Nanobody mutations against a DUF2007 domain-containing protein

The target is a DUF2007 domain-containing protein from Desulfurococcales.

Target sequence: MIGRITGSTITLQEAMNYWDLRSVLEVLNPLLVEHGYEPVFFFEGTPVLGQGGFSVIIKLSKELAPSDRRLVKRILEANGFKVVEEDQR

Starting nanobody sequence: EVQLVESGGGLVQPGGSLRLSCAASGVTSSTYIMGWFRQAPGKGREFVATHYVRGNTDRTNYADSVKGRFTISRDNAGNSVYLQMNSLRAEDTAVYYCLFNEFPGGLFSLDNEYWGQGTQVTVSS

Folding the sequences together gives this model.
């Protein structure tokens, strides 16, 4: 499972089933809401890289602050996601 | 509001078969997931099978422990999902739960997630 963080977007990919995505979103959503990011989640059930996984795109109202980005990364890693951070450099 | 009704559980001998049904009412989206989860005594709920629908396109996913023995399907006219369980084993004994979630416009929310009450499956000689 892959988590991509690009400024104001978090993409979760290659989840084996709905439950893996649901479990991590149950933790992330209240955190992102509390920190004022107004998250919107989009579900993609079509196959992505690797075996026919599920994906979620999380759109935020603003870019993750550095401390929040580190916290999100830790949560994703604790939930079995390999984190890829994509900056414009 | 979505409501889910499971049926088809029961007592069966090892090697036997059962067919579970889950009927959803109140569904408003053409994009959704229905599926089956189970909970054995003393364990947490585990994934069994899901059926993802987007218009006329669908995809199925199975837990490794049930591949080749269980088949998820849906009915063409309604929002019902079925789990055909063949070659049943003692370790398949559990309460089986139907899950449903809708994705209107592709949006995902836990507020659209619904669970059935569960149906008992017992595999015993």
């Amino acid at each position: 499972m892959i988590g991509r963080i690009t400024g104001s977007t978090i993409t979760l990919q290659e989840a084996m089933n709905y439950w893996d995505l649901r479990s991590v979103l149950e933790v992330l959503n209240p955190l992102l809401v509390e920190h004022g990011y107004e998250p919107v989640f989009f579900f993609e059930g079509t196959p992505v890289l690797g075996q026919g996984g599920f994906s979620v795109i999380i759109k935020l109202s603003k870019e993750l602050a550095p401390s929040d980005r580190r916290l999100v990364k830790r949560i994703l890693e604790a939930n079995g996601f390999k984190v890829v951070e994509e900056d414009q450099r | 509001e979505v409501q889910l009704v499971e049926s088809g559980g029961g007592l069966v001998q090892p090697g036997g078969s059962l067919r579970l049904s889950c009927a959803a009412s109140g569904v408003t989206s053409s994009t959704y997931i229905m599926g089956w989860f189970r909970q054995a005594p003393g364990k947490g709920r585990e994934f069994v099978a899901t059926h993802y629908v987007r218009g006329n396109t669908d995809r199925t996913n199975y837990a490794d422990s049930v591949k080749g023995r269980f088949t998820i399907s849906r009915d063409n006219a309604g929002n019902s999902v079925y789990l055909q369980m063949n070659s049943l084993r003692a370790e398949d004994t559990a309460v089986y739960y139907c899950l449903f979630n809708e994705f209107p416009g592709g949006l995902f929310s836990l507020d659209n997630e619904y669970w059935g009450q569960g149906t008992q499956v017992t595999v015993s000689s």

All structures and binding outcomes here are computational predictions, and none has been measured.

1. Does F108Q, in the binder's CDR3, strengthen predicted binding over the starting design? Result: No, predicted binding gets far weaker. F108 lies against target Y18, L25, F41 and F43, and its backbone hydrogen-bonds to that of F41. With glutamine, the binder cannot be placed reliably, which suggests that this hydrophobic patch needs more nonpolar surface than an amide offers. The starting design remains the current lead.

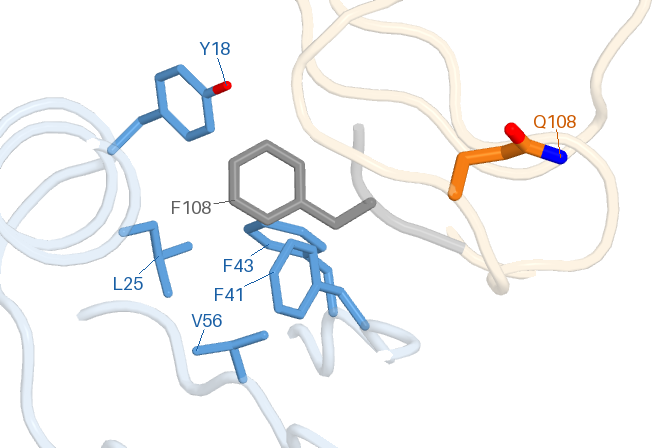
F108Q with target Y18, L25, F41 and F43, showing the old side chain in gray, the new one in orange and target residues in blue. Only one of the repeated predictions is pictured each time, with dashes for its possible hydrogen bonds; the text goes by what most predictions agree on, which may be fewer bonds.

2. What is the call on E113W in CDR3: keep, cut or indifferent? Result: Cut; modelled binding worsens sharply. Binder E113 forms a salt bridge with target R22 and a hydrogen bond with target Y18. The variant has no dependable pose, plausibly because tryptophan removes the complementary charge and adds bulk beside this helix.

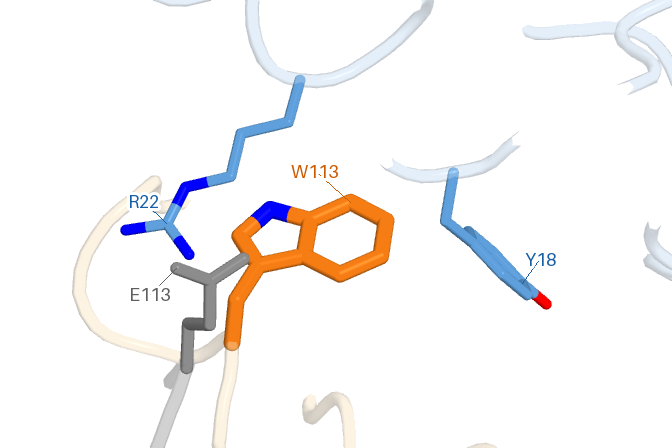
E113W beside target Y18 and R22.

3. Is the CDR3 variant G106W predicted to bind worse than the current lead? Result: Yes, it is predicted to be worse. Binder G106 makes a backbone hydrogen bond with F43 on a target strand, and the variant's placement is uncertain. Glycine may allow a loop shape that a large side chain hinders.

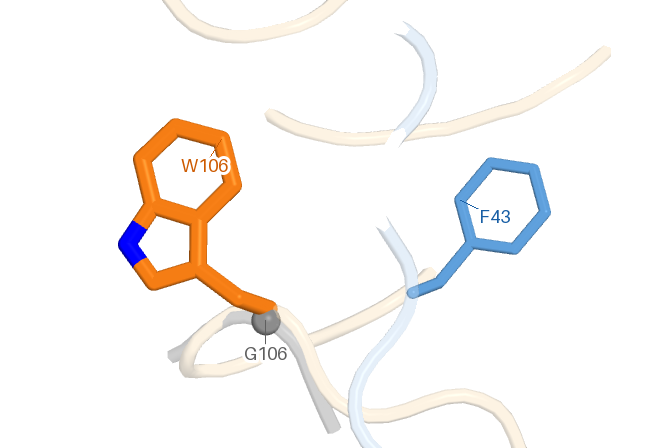
G106W laid onto the earlier design's pose, with target F43.

4. Do T50G and R54Y in CDR2, with F103L and E113L in CDR3, strengthen predicted binding? Result: No, it gets much weaker in the model. In the current lead, T50 grazes target F54, F103 rests on target Y18 and F43, and R54 and E113 form salt bridges with target E44 and R22, respectively. Both charges and an aromatic ring go at once, and no trustworthy pose remains, so no single mutation can take the blame.

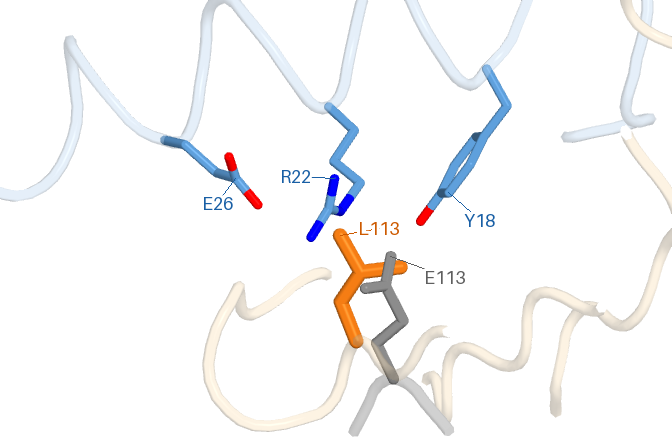
E113L with target Y18, R22 and E26.

5. Keep, cut or indifferent: T50I in CDR2, plus F103R, L107Y and L110F in CDR3? Result: Cut; predicted binding falls steeply. Before the change, binder L107 contacts target F42, and binder L110 contacts target R22 and E26. Swapping the F103 ring for a charge beside target Y18 and F43 could be costly, but the variant docks unreliably and the effects cannot be separated.

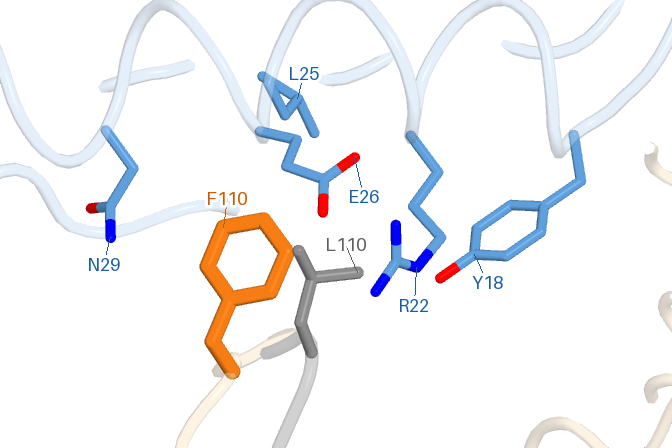
L110F among target Y18, R22, L25, E26 and N29.

6. Is the CDR3 variant G105A expected to bind worse than the current lead? Result: No, it is predicted to be better, and it becomes the current lead. Alanine, like glycine, only brushes target F42. Elsewhere, binder F108 gains contact with target L21 and binder L110 with target L25, while binder R59 stops packing against target G52. The methyl group may steady the loop, since its own contacts do not explain the gain.

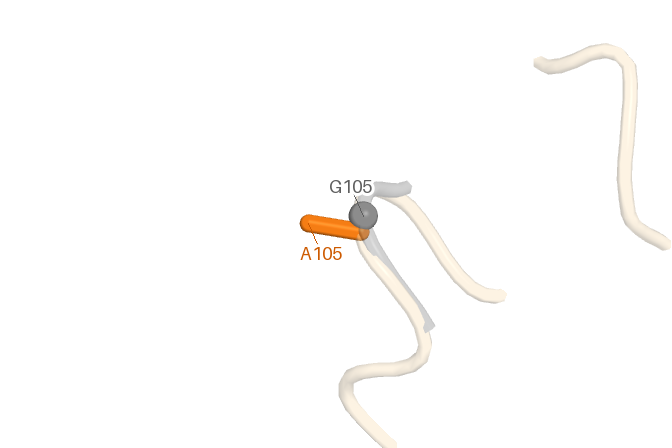
A close-up of binder mutation G105A.

7. Do I33L in CDR1, Y52H and R54L in CDR2, and L107F in CDR3 strengthen modelled binding? Result: No, modelled binding becomes far weaker. Binder I33 touches target Y18 and F54, while binder Y52 lies across target F43, G45 and F54 and hydrogen-bonds to the G45 backbone. Reshaping these side chains may spoil their fit, although the simultaneous changes beside target E44 and F42, and the lack of a reliable pose, leave the cause open.

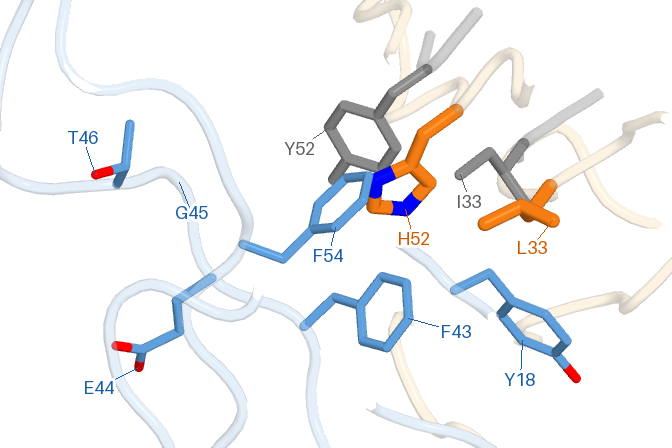
Y52H and I33L with target Y18, F43, G45 and F54.

8. What is the call on I33M, R59Y, F108E and L110Q, spread over all three CDRs? Result: Cut; computed binding worsens greatly, with no convincing pose. R59Y removes an arginine that hydrogen-bonds to the backbone of target G45 and G53. F108E and L110Q put polar groups where hydrophobic ones meet target L25. Step 1 makes the loss of F108 a likely contributor, though it is not isolated here.

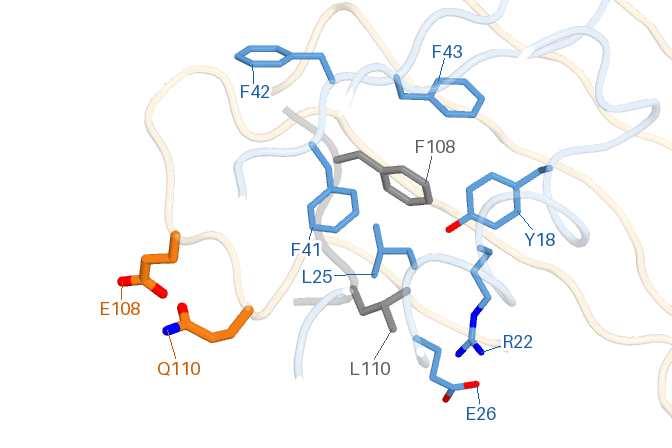
F108E and L110Q laid onto the earlier design's pose, with target Y18, R22, L25, E26, F41 and F43.

9. Is the CDR3 variant N101Q predicted to bind worse than the current lead? Result: Yes, the prediction is far worse. Binder N101 both hydrogen-bonds to target Y18 and sits against it. Glutamine carries the same amide one carbon farther out, which may fit poorly in this particular design, but there is no reliable pose to confirm that.

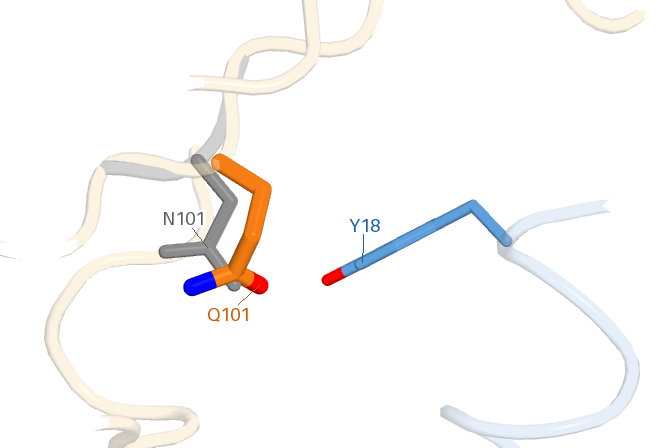
N101Q laid onto the earlier design's pose, with target Y18.

10. Does L107V in CDR3 strengthen predicted binding? Result: No, predicted binding gets weaker. Valine keeps leucine's contact with target F42 and adds V40 on the same strand, but binder F103 loses its contact with target Y18. The shorter, branched side chain may shift the loop at a cost that outweighs the local gain.

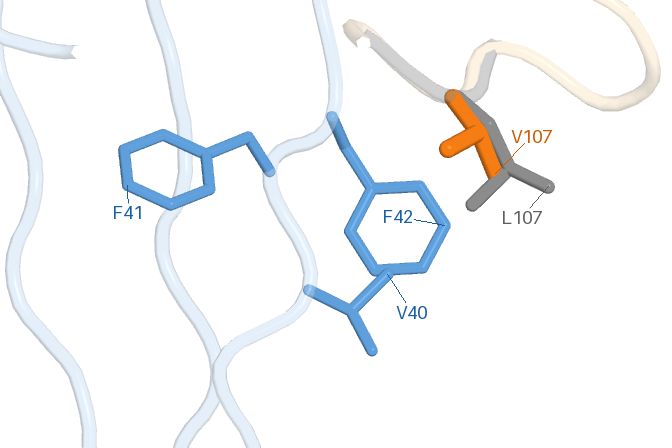
L107V beside target V40, F41 and F42.

11. Keep, cut or indifferent: L110F alone, in CDR3? Result: Indifferent; modelled binding is about flat, so the current lead stays. Phenylalanine covers the same helical target residues as leucine: R22, L25 and E26. Binder framework residue F47 gains contact with target W19, but binder R59 loses its hydrogen bond to target G53, and binder N101 and F108 lose packing against target Y18 and L21, respectively. These shifts may roughly cancel.

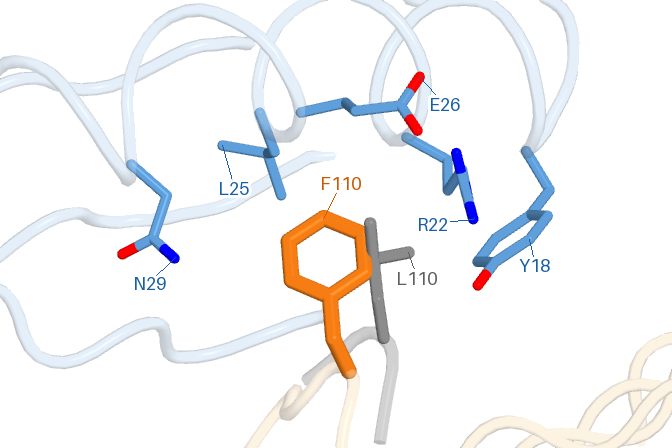
L110F with target R22, L25, E26 and N29.

12. Is the variant with Y52Q, R54Y and R59L in CDR2 and L99W in CDR3 expected to bind worse than the current lead? Result: Yes, it is predicted to be much worse. CDR2 gives up the side chains that reach target F43, E44 and the backbone of G45 and G53, while a much larger residue replaces L99 against target Y18. Either lost contacts or crowding could explain why the model cannot place it with confidence.

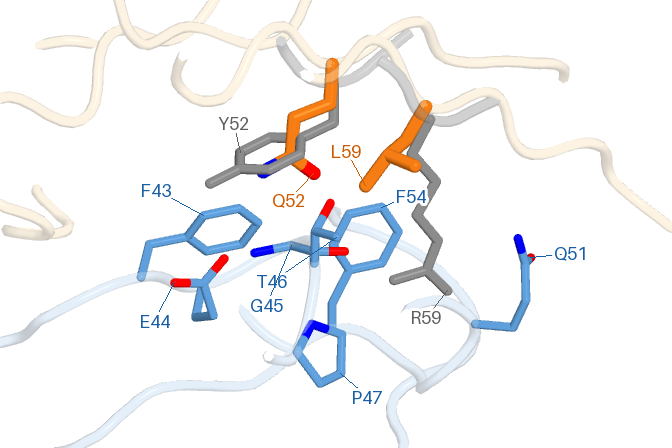
Y52Q and R59L laid onto the earlier design's pose, with target F43, E44, G45, P47 and F54.

13. Does R54S in CDR2, together with A105D, L107V and L110F in CDR3, strengthen predicted binding? Result: Yes, predicted binding strengthens, and all four mutations enter the current lead. Binder S54 gives up the salt bridge to target E44 and only skims T46. Binder D105 has no stable contact, V107 stays on target F42, and F110 adds target N29 to the helix contacts. Binder F47 and T57 gain target W19 and T46, respectively, while N101 stops packing against target Y18, and F108 against target L21 and F43. Neither L107V nor L110F helps alone, so the gain presumably comes from the other mutations or from the combination.

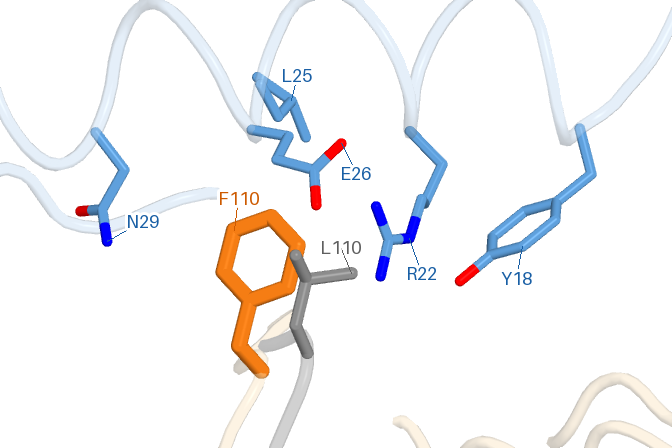
L110F alongside target Y18, R22, L25, E26 and N29.

14. What is the call on Y52R, S54H and R59K in CDR2, with E113I in CDR3? Result: Cut; expected binding drops heavily, and the pose is uncertain. The binder loses the Y52 ring beside target F43 and F54, along with the charge that pairs with target R22. Lysine may also fail to reproduce the hydrogen bonds from R59 to the target backbone. Any of these could contribute.

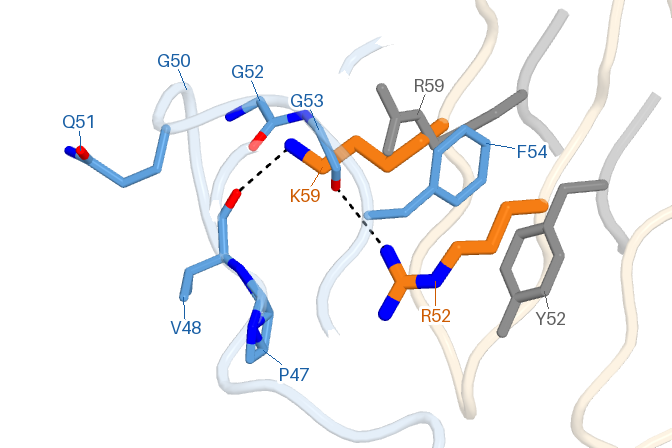
R59K and Y52R with target P47, G52, G53 and F54.

15. Is the variant with Y52T in CDR2 and F103Y, G106P and V107L in CDR3 predicted to bind worse than the current lead? Result: Yes, it is far worse in the model, with no dependable placement. Binder Y52, F103 and G106 all meet target F43, and V107 meets neighbouring F42. Proline lacks a backbone NH and may disrupt the pairing with this strand, while threonine offers less surface than tyrosine. Their separate effects are unknown.

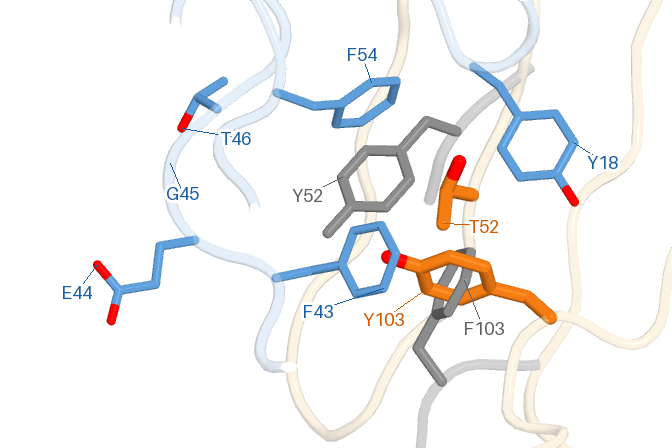
Y52T and F103Y with target Y18, F43, G45 and F54.

16. Does N101Q, applied to CDR3 of the current lead, strengthen predicted binding? Result: Yes, it strengthens predicted binding and is carried forward. Binder Q101 keeps the hydrogen bond to target Y18 and restores the packing lost in step 13, although binder T57 loses target T46. The same mutation fares very badly in step 9, so the intervening changes may have made room for the longer side chain.

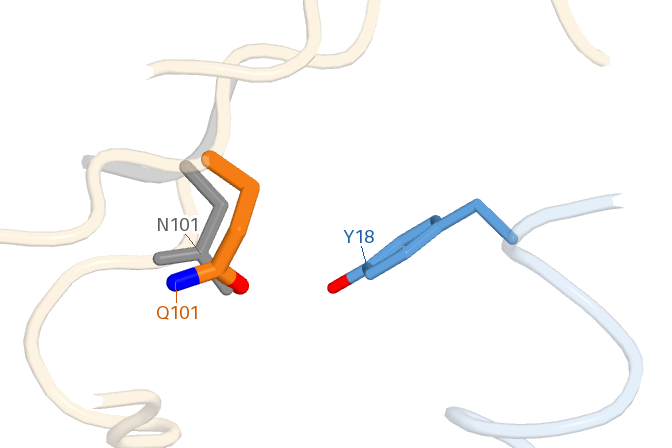
N101Q beside target Y18.

The best design overall comes from step 16 and differs from the start by R54S, N101Q, G105D, L107V and L110F. It is predicted to bind far better than the starting nanobody, and its interface is modelled with confidence.

Final sequence: EVQLVESGGGLVQPGGSLRLSCAASGVTSSTYIMGWFRQAPGKGREFVATHYVSGNTDRTNYADSVKGRFTISRDNAGNSVYLQMNSLRAEDTAVYYCLFQEFPDGVFSFDNEYWGQGTQVTVSS

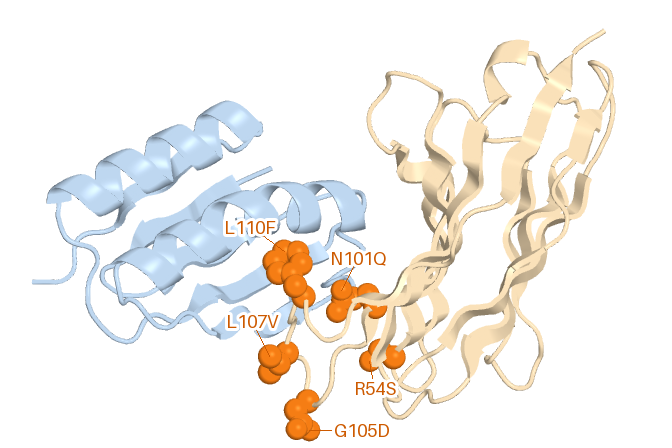
The whole final complex, with the target in pale blue, the binder in pale orange and the side chains that differ from the start as orange spheres.

The predictions favor a binder that surrounds target Y18 and pairs with the target strand from F41 to F43. Single mutations give the clearest support for keeping binder F108 in the hydrophobic patch, glycine at 106 for the backbone pairing, and an acidic E113 opposite target R22. Binder I33, L99 and F103 supply nonpolar surface around Y18, and an amide at 101 supplies a hydrogen bond, with its preferred length depending on the rest of the design. Hydrophobic residues at 107 and 110 cover target F42 and the helix around L25.

Binder Y52 and R59 hold the target's loop backbone, although they change only in groups, so their individual worth is less certain. Framework aromatics F37, F47 and W115 contact target W19 and are never varied. Binder positions 54 and 105 are more forgiving, and the salt bridge to target E44 appears dispensable.

The predictions disfavor polar replacements for binder F108, bulk or proline at 106, and hydrophobic replacements for E113. They also argue against changing several central contacts at once, or assuming that a mutation behaves the same way in every design.